Scientist: The target is an acyl-CoA thioester hydrolase from Bacillota: MNIKPYSRKAHYYETDQMGIIHHANYIHWLEEARVDFMEQIGFGYDRAVSSGIDFALLGVSCEYKSMVRFNDIVEIRVSFASLTPVQMTVRYQITDVESGKLRAVGESRHCYFDSNKKRLVSLKKVLPELYDLFASFSPEEGAKE

The starting design is a 63-residue minibinder: SRIAREVTEIMVRIKDLEEEVEDGSEKAKVLLAEARRELEGKRPFLKKGETPPTVVAAYLESQ

Predicted complex (target, then binder):
Amino acid sequence: MNIKPYSRKAHYYETDQMGIIHHANYIHWLEEARVDFMEQIGFGYDRAVSSGIDFALLGVSCEYKSMVRFNDIVEIRVSFASLTPVQMTVRYQITDVESGKLRAVGESRHCYFDSNKKRLVSLKKVLPELYDLFASFSPEEGAKE
Amino acid sequence: SRIAREVTEIMVRIKDLEEEVEDGSEKAKVLLAEARRELEGKRPFLKKGETPPTVVAAYLESQ
Repeated sequence: MNIKPYSRKAHYYETDQMGIIHHANYIHWLEEARVDFMEQIGFGYDRAVSSGIDFALLGVSCEYKSMVRFNDIVEIRVSFASLTPVQMTVRYQITDVESGKLRAVGESRHCYFDSNKKRLVSLKKVLPELYDLFASFSPEEGAKE
Repeated sequence: SRIAREVTEIMVRIKDLEEEVEDGSEKAKVLLAEARRELEGKRPFLKKGETPPTVVAAYLESQ
């Protein structure tokens, strides 16, 4: 399965008065990229709701490398830094499309929560096909034969 | 809060250890007991009146 990096334009409403993107919006961009990734692999909003499994956010961070300005176009590449049956760490790399310059790197950590039973679950047990699909995008799992 | 984050991390660790126990790990049984004791030790420090993260709220309700 071939995943395209998420691309989007930095909008004026996301800037400070100087035309520089406010740091809080990078966190929103990480979510946008993750949602786009999930849609591309066939686990979009409707399927997520019907599954009853929430990828509950444990934490998120972003390290800012260079400024993004109004009308810049960024590309966000999503990957897995780690994946276990009970949690995952998603990594994000934000680059400028025109120059290729690194703008930011991010991480988010998630556990798998059954919203109906109100408990943590093993993704490998409750959605094994999705777990195997996530594993196929993990560098460490991808090296395993 | 920091204590709520620590509790969440322990809960995720407990779930991981539970999976290992199901897979037959005797070492995981000892670690699981230790993690459960650590979790109970942090329970009194969770602030009442704050909206806890969903995972912590579920733990508090299960007690």

Where do they meet?

Colleague: On the binder's first helix, V12, K15 and D16 cover a largely nonpolar target patch that includes L58, V86, C111 and L120. On either side, binder glutamates pair with target R109 and K125. The binder's third helix rests against target F113. Every structure and binding effect discussed here is predicted by computation, not measured.

Scientist: The first step mutates the binder from D to Y at position 16 and F to Y at position 45. D16 touches target V86, while F45, in the second helix, has no lasting target contact. What happens?

Colleague: Computed binding goes up, and this becomes the parent, the design that further mutations build on. Y16 still meets target V86, and Y45 stays off the interface. The ring may cover that valine better than a short aspartate does, though neither mutation is tested alone.

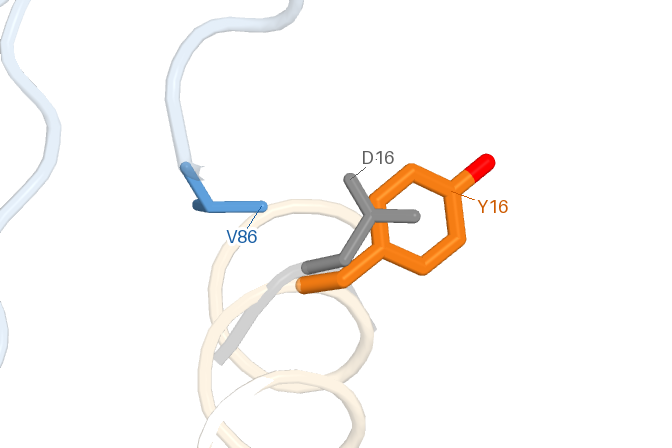
D to Y at position 16 beside target V86, with the old side chain gray, the new one orange and the target blue. The close-ups each come from a single predicted structure, whose polar contacts are dashed; some don't hold up in repeat predictions, and the text doesn't count them.

Scientist: Next come K to A at position 15, Y to D at 16 and T to S at 54. K15 lies against target V86, L120 and V121, Y16 against target V86, and T54 against target F113.

Colleague: That is expected to hurt. The binder has no reliable placement, perhaps because shortening these side chains removes too much packing surface.

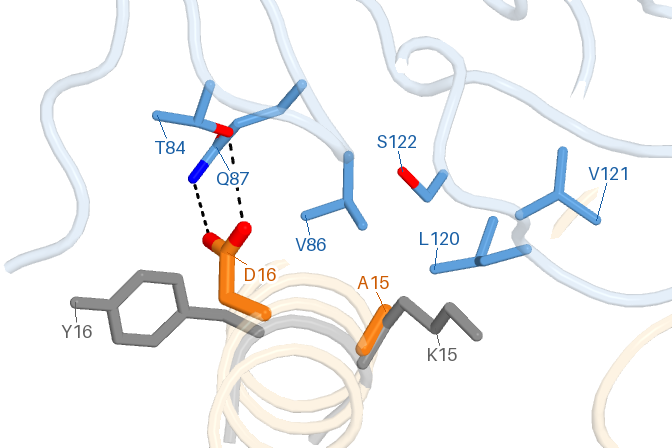
K to A at position 15 and Y to D at 16, near target V86, L120 and V121.

Scientist: What about E to W at position 9, V to I at 12 and E to L at 22? The glutamates form salt bridges with target R109 and K125, and V12 nestles among target L58, Q87 and C111.

Colleague: Computed binding goes down sharply, leaving the binder's position uncertain. Crowding and lost charge pairing are both plausible causes.

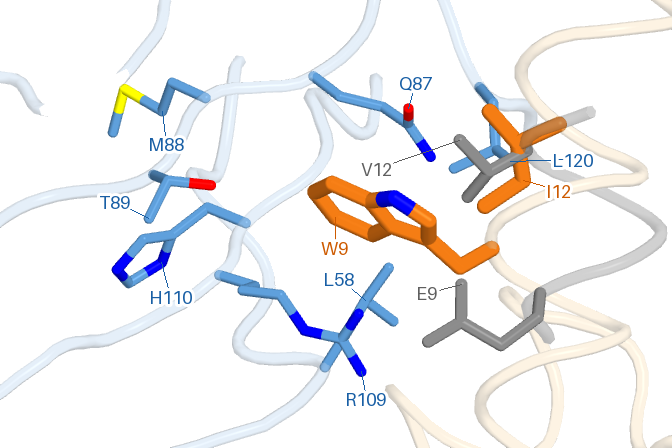
V to I at position 12 and E to W at 9, near target L58, Q87 and R109.

Scientist: And E to V at position 9, E to L at 19 and A to G at 58? E9 pairs with target R109, E19 meets target S122 and K125, and A58 touches target F113 and K118.

Colleague: This comes out far behind in the prediction, with no dependable arrangement. Leucine cannot keep E19's salt bridge to target K125, and glycine may loosen the third helix.

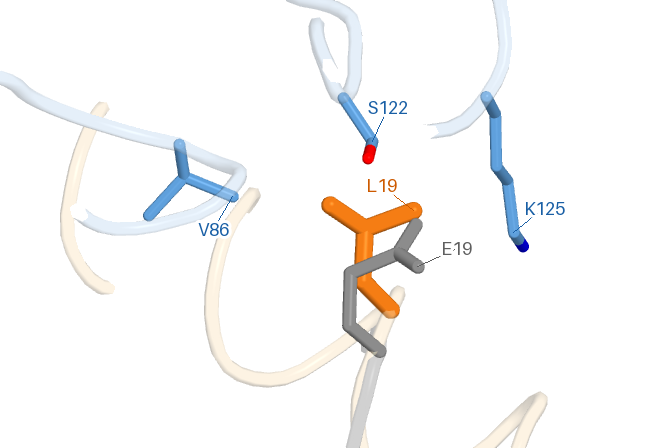
E to L at position 19, overlaid on the parent's pose near target S122 and K125.

Scientist: Suppose we take K to F at position 15, S to D at 25 and K to A at 27. Only K15 steadily contacts the target, at V86, L120 and V121.

Colleague: The modelled interface deteriorates. F15 keeps those neighbors and adds target S122, but the binder shifts. It gains contacts with target A56, R119 and L120, while V12 leaves target L58 and C111 and E9 loses its salt bridge. The rigid ring may be awkward to accommodate.

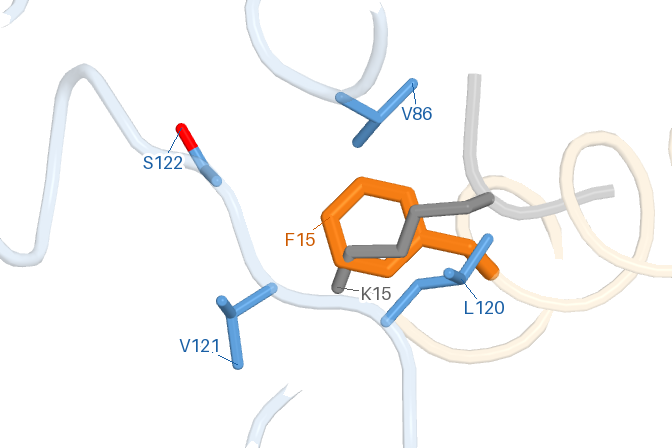
K to F at position 15, with target V86, L120, V121 and S122.

Scientist: Now E to S at position 19, V to L at 55 and A to G at 58. E19 pairs with target K125, while V55 and A58 lean on target F113, also reaching its L120 and K118 respectively.

Colleague: The set is computed to be unfavorable. The binder sits differently, with S19 against target R119 and neither L55 nor G58 holding a contact. Disturbing both contacting helices probably undermines the original fit.

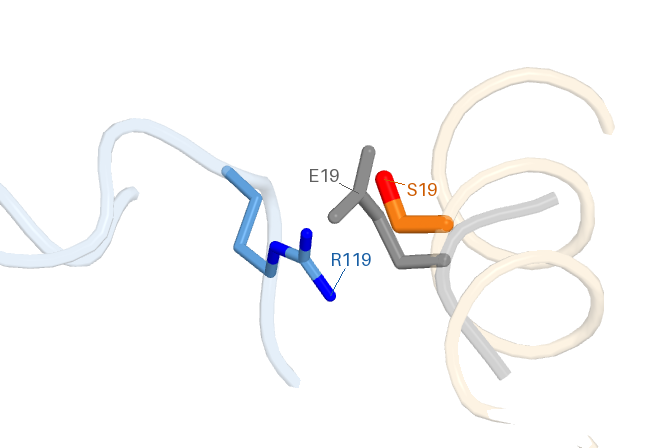
E to S at position 19 near target R119, with the parent overlaid on the new pose.

Scientist: How about M to R at position 11 and V to D at 55? M11 only grazes target L120, and V55 rests on target F113 and L120.

Colleague: They are expected to hurt badly, and no clear binding mode emerges. Putting charges beside those nonpolar side chains likely costs hydration with little in return.

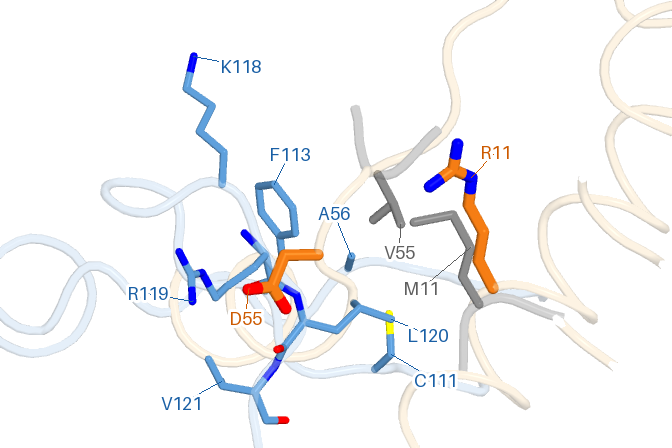
V to D at position 55 and M to R at 11, overlaid on the parent's pose near target F113 and L120.

Scientist: The next step has Y to D at position 16, S to D at 25 and G to K at 41. Of these, only Y16 holds a target contact, with V86.

Colleague: Computed binding goes down. D16 still touches target V86, and the others remain off the interface. Since Y45 is retained, this hints that tyrosine suits position 16 better than aspartate, although the accompanying mutations could contribute.

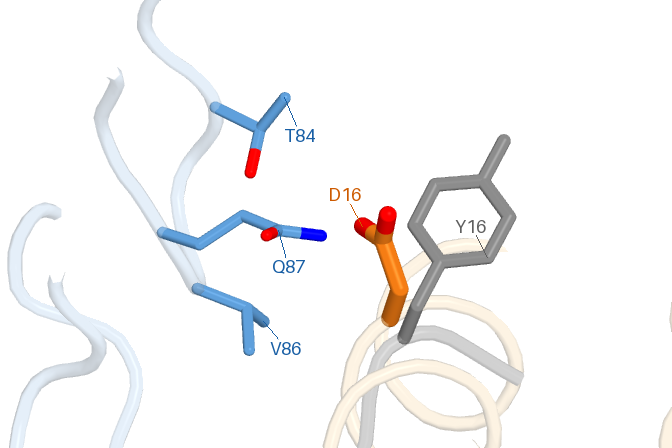
Y to D at position 16, with target T84, V86 and Q87.

Scientist: What of E to Y at position 9 and A to W at 58? E9 pairs with target R109, and A58 meets target F113 and K118.

Colleague: The pair comes out behind in the prediction. Y9 finds no steady partner. W58 touches target F113, but binder T54 and V55 lose it, suggesting that the large ring displaces its neighbors.

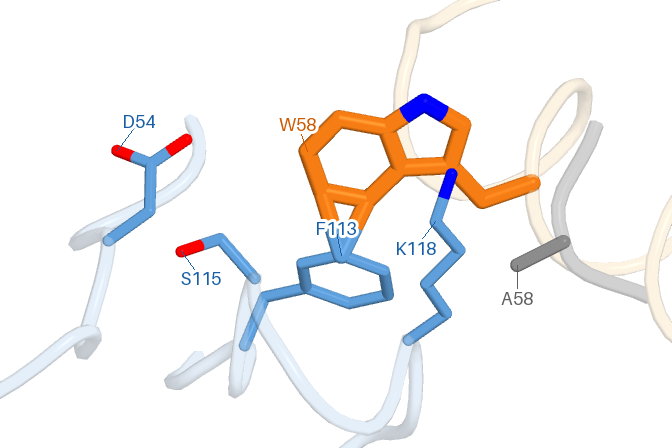
A to W at position 58, near target F113, S115 and K118.

Scientist: Then E to G at position 9, V to A at 12 and E to R at 19? The glutamates pair with target R109 and K125, and V12 contacts target L58, Q87 and C111.

Colleague: That is computed to be strongly unfavorable, without a trustworthy pose. Alanine may underfill the valine's space, and arginine could repel target K125.

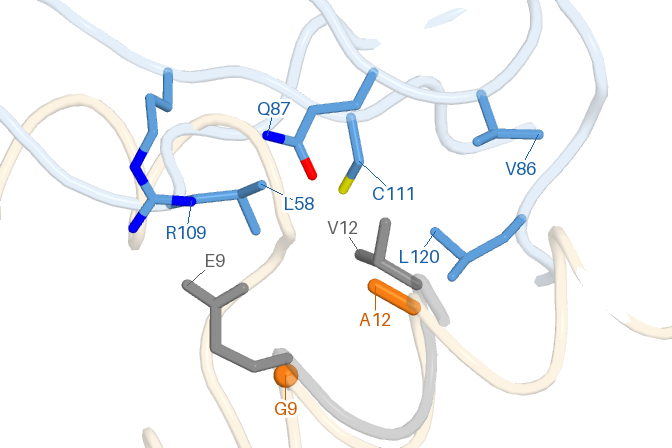
V to A at position 12 and E to G at 9, overlaid on the parent's pose near target L58, R109 and C111.

Scientist: Consider E to Y at position 9, K to E at 15 and E to N at 22. E9 and E22 bridge to target R109 and K125, while K15 covers target V86, L120 and V121.

Colleague: Computed binding goes down steeply, and the placement is unresolved. Neutral residues cannot form those salt bridges, and glutamate may bring its charge too close to the nonpolar patch.

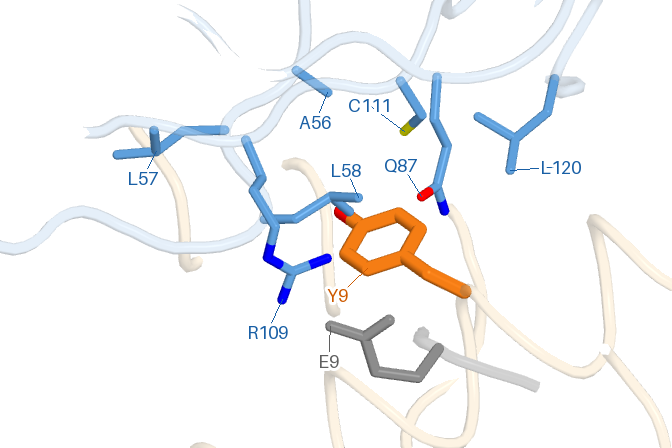
E to Y at position 9, near target L58, R109 and C111.

Scientist: And E to Q at position 9, K to L at 15 and A to D at 58? Again, E9 meets target R109, K15 that nonpolar patch, and A58 target F113 and K118.

Colleague: The modelled interface improves greatly, making this the new parent. L15 keeps the patch, while Q9 and D58 have no steady partners. The binder shifts: V12 trades target L58 and Q87 for V86 and L120, Y16 gains target T84, and T54 leaves target F113. Leucine's nonpolar surface or the new seating may be responsible, but the mutations cannot be separated. The salt bridge to target R109 appears dispensable.

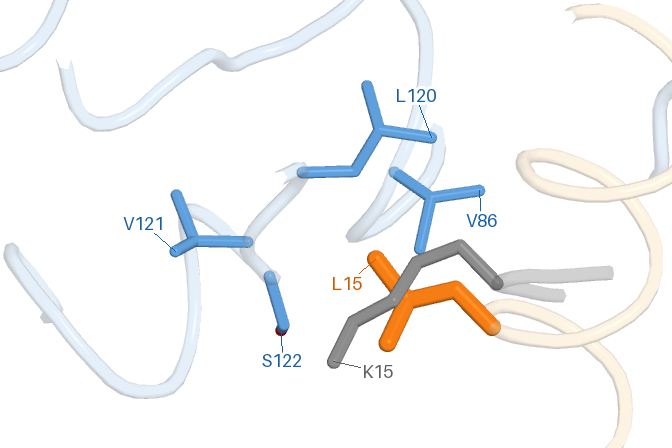
K to L at position 15, with target V86, L120 and V121.

Scientist: From that parent, what about V to I at position 12 and Y to I at 16? V12 now touches target V86 and L120, and Y16 target T84 and V86.

Colleague: The modelled interface deteriorates severely. I12 meets target L58 and L120, I16 keeps only target V86, and binder E61 loses target F113 and K118. Altered packing on the first helix seems to unsettle the third.

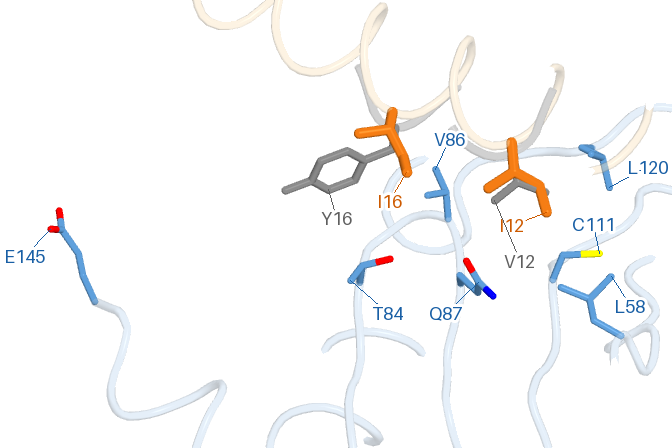
V to I at position 12 and Y to I at 16, near target L58, T84, V86 and L120.

Scientist: Next are L to I at position 17 and E to Y at 19. L17 has no regular target partner, while E19 hydrogen-bonds to target S122 and pairs with target K125.

Colleague: They come out far behind in the prediction, with no convincing placement. Losing the negative charge beside target K125 is a likely contributor.

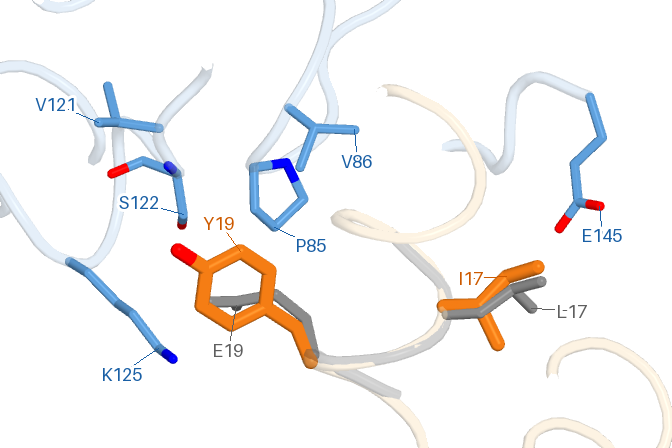
E to Y at position 19 and L to I at 17, overlaid on the parent's pose near target S122 and K125.

Scientist: What follows from L to F at position 15, E to K at 19 and E to D at 22? L15 sits on target V86, L120 and V121, and both glutamates engage target K125.

Colleague: These are expected to hurt considerably, and the binding geometry is uncertain. K19 may repel target K125, D22 may fall short of it, and F15 may crowd the patch.

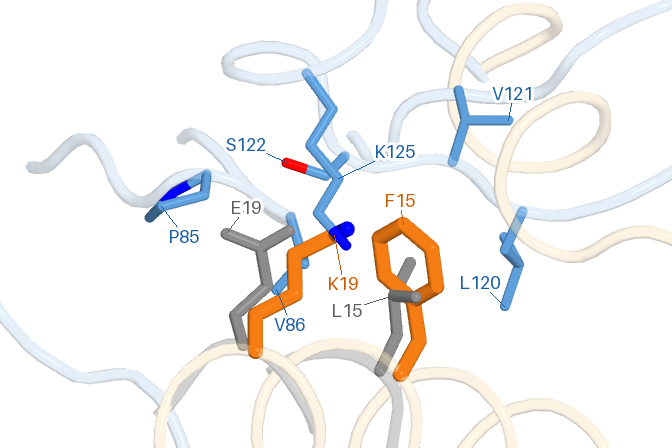
L to F at position 15 and E to K at 19, overlaid on the parent's pose near target V86, L120 and K125.

Scientist: And V to Y at position 12 with L to V at 60? V12 contacts target V86 and L120, while L60, on the third helix, contacts target A56, C111 and F113.

Colleague: Computed binding goes far down, with no credible pose to inspect. Tyrosine is probably too large for its space, and valine may leave a gap at position 60.

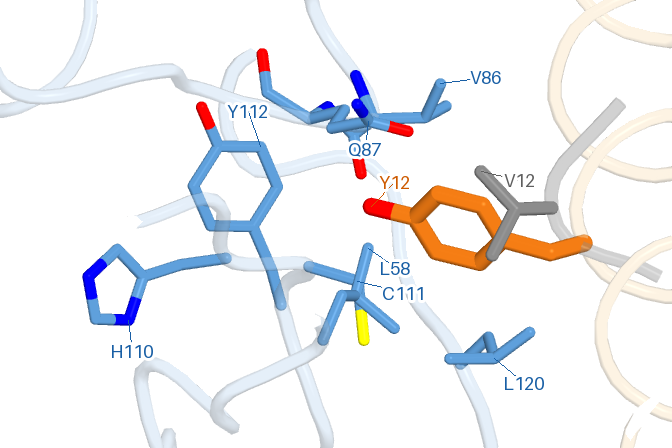
V to Y at position 12, overlaid on the parent's pose near target V86, C111 and L120.

Scientist: Now L to R at position 15, L to A at 17 and E to P at 22. L15 covers the patch around target L120, L17 is off the interface, and E22 pairs with target K125.

Colleague: This step is computed to be highly unfavorable, and the binder cannot be placed reliably. Proline removes a charge and may disrupt the helix, while arginine's broad charged head may fit the patch poorly.

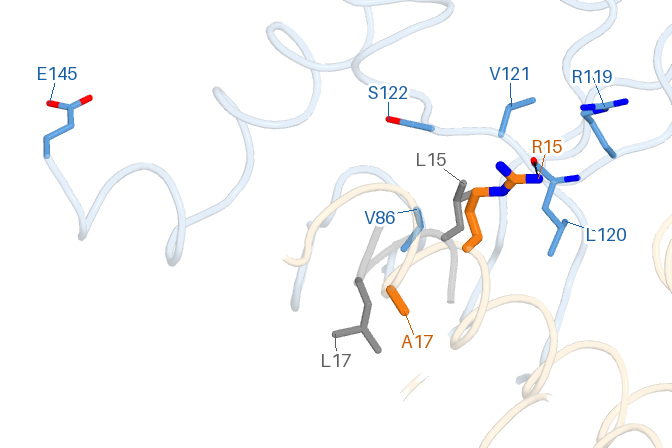
L to R at position 15 and L to A at 17, near target V86, L120 and V121.

Scientist: How about R to H at position 13 and E to S at 19? R13 lacks a stable target contact, and E19 holds target S122 and K125.

Colleague: The variant comes out far behind in the prediction, its pose undetermined. Serine has neither glutamate's reach nor its charge, which again points toward E19, though R13 could matter indirectly.

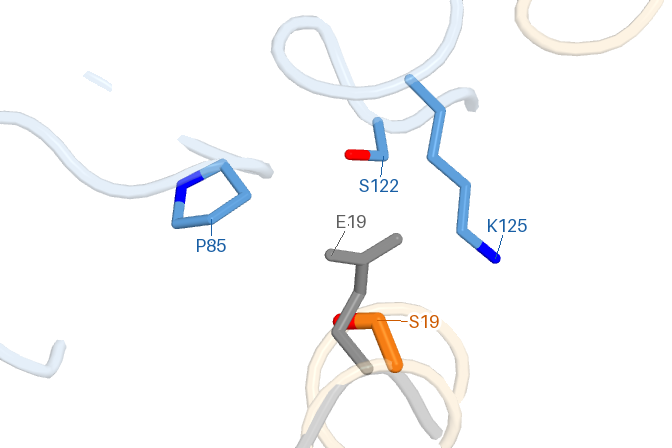
E to S at position 19, overlaid on the parent's pose near target S122 and K125.

Scientist: What about L to K at position 15, Y to E at 16 and P to Y at 52? L15 touches target V86, L120 and V121, Y16 touches target T84 and V86, and P52 has no steady target partner.

Colleague: Computed binding goes up, and these mutations are kept. K15 retains the patch, presumably through its hydrocarbon stem. E16 keeps tyrosine's neighbors and hydrogen-bonds to target T84 and Q87, while Y52 stays off the interface. V12 loses target V86, and E19 its hydrogen bond to target S122. Glutamate may reach polar partners that the shorter aspartate cannot, though its effect is not isolated.

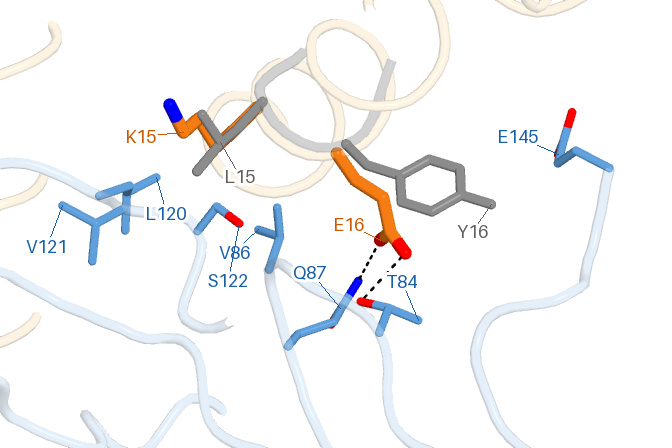
Y to E at position 16 and L to K at 15, near target T84, V86, Q87 and L120.

Scientist: Which design is best overall?

Colleague: That one, which comes out far ahead of the start in the prediction and has a confidently modelled interface. It carries E to Q at position 9, D to E at 16, F to Y at 45, P to Y at 52 and A to D at 58.

Its sequence is: SRIAREVTQIMVRIKELEEEVEDGSEKAKVLLAEARRELEGKRPYLKKGETYPTVVADYLESQ

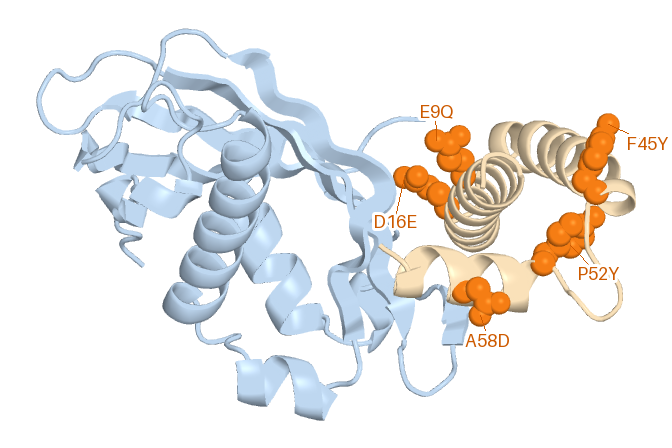
The final complex, with the target pale blue, the binder pale orange and side chains that differ from the start as orange spheres.

Scientist: So what does this target want from a binder?

Colleague: Because the mutations come in groups, individual preferences are inferences. The predictions favor a compact valine at position 12 against target C111 and L120, and leucine or lysine at 15 to lay hydrocarbon across target V86, L120 and V121. At 16 they favor reach toward target T84, from tyrosine or a hydrogen-bonding glutamate. Glutamates at 19 and 22 pair with target K125, and every step that replaces either falls behind.

On the third helix, the best model uses nonpolar V56 against target L120, A57 and L60 around target F113, and acidic E61 opposite target K118. Positions 9 and 58 need not touch the target at all. The predictions argue against resizing position 12, putting a tiny, aromatic or acidic residue or arginine at 15, and presenting neutral or positive side chains to target K125.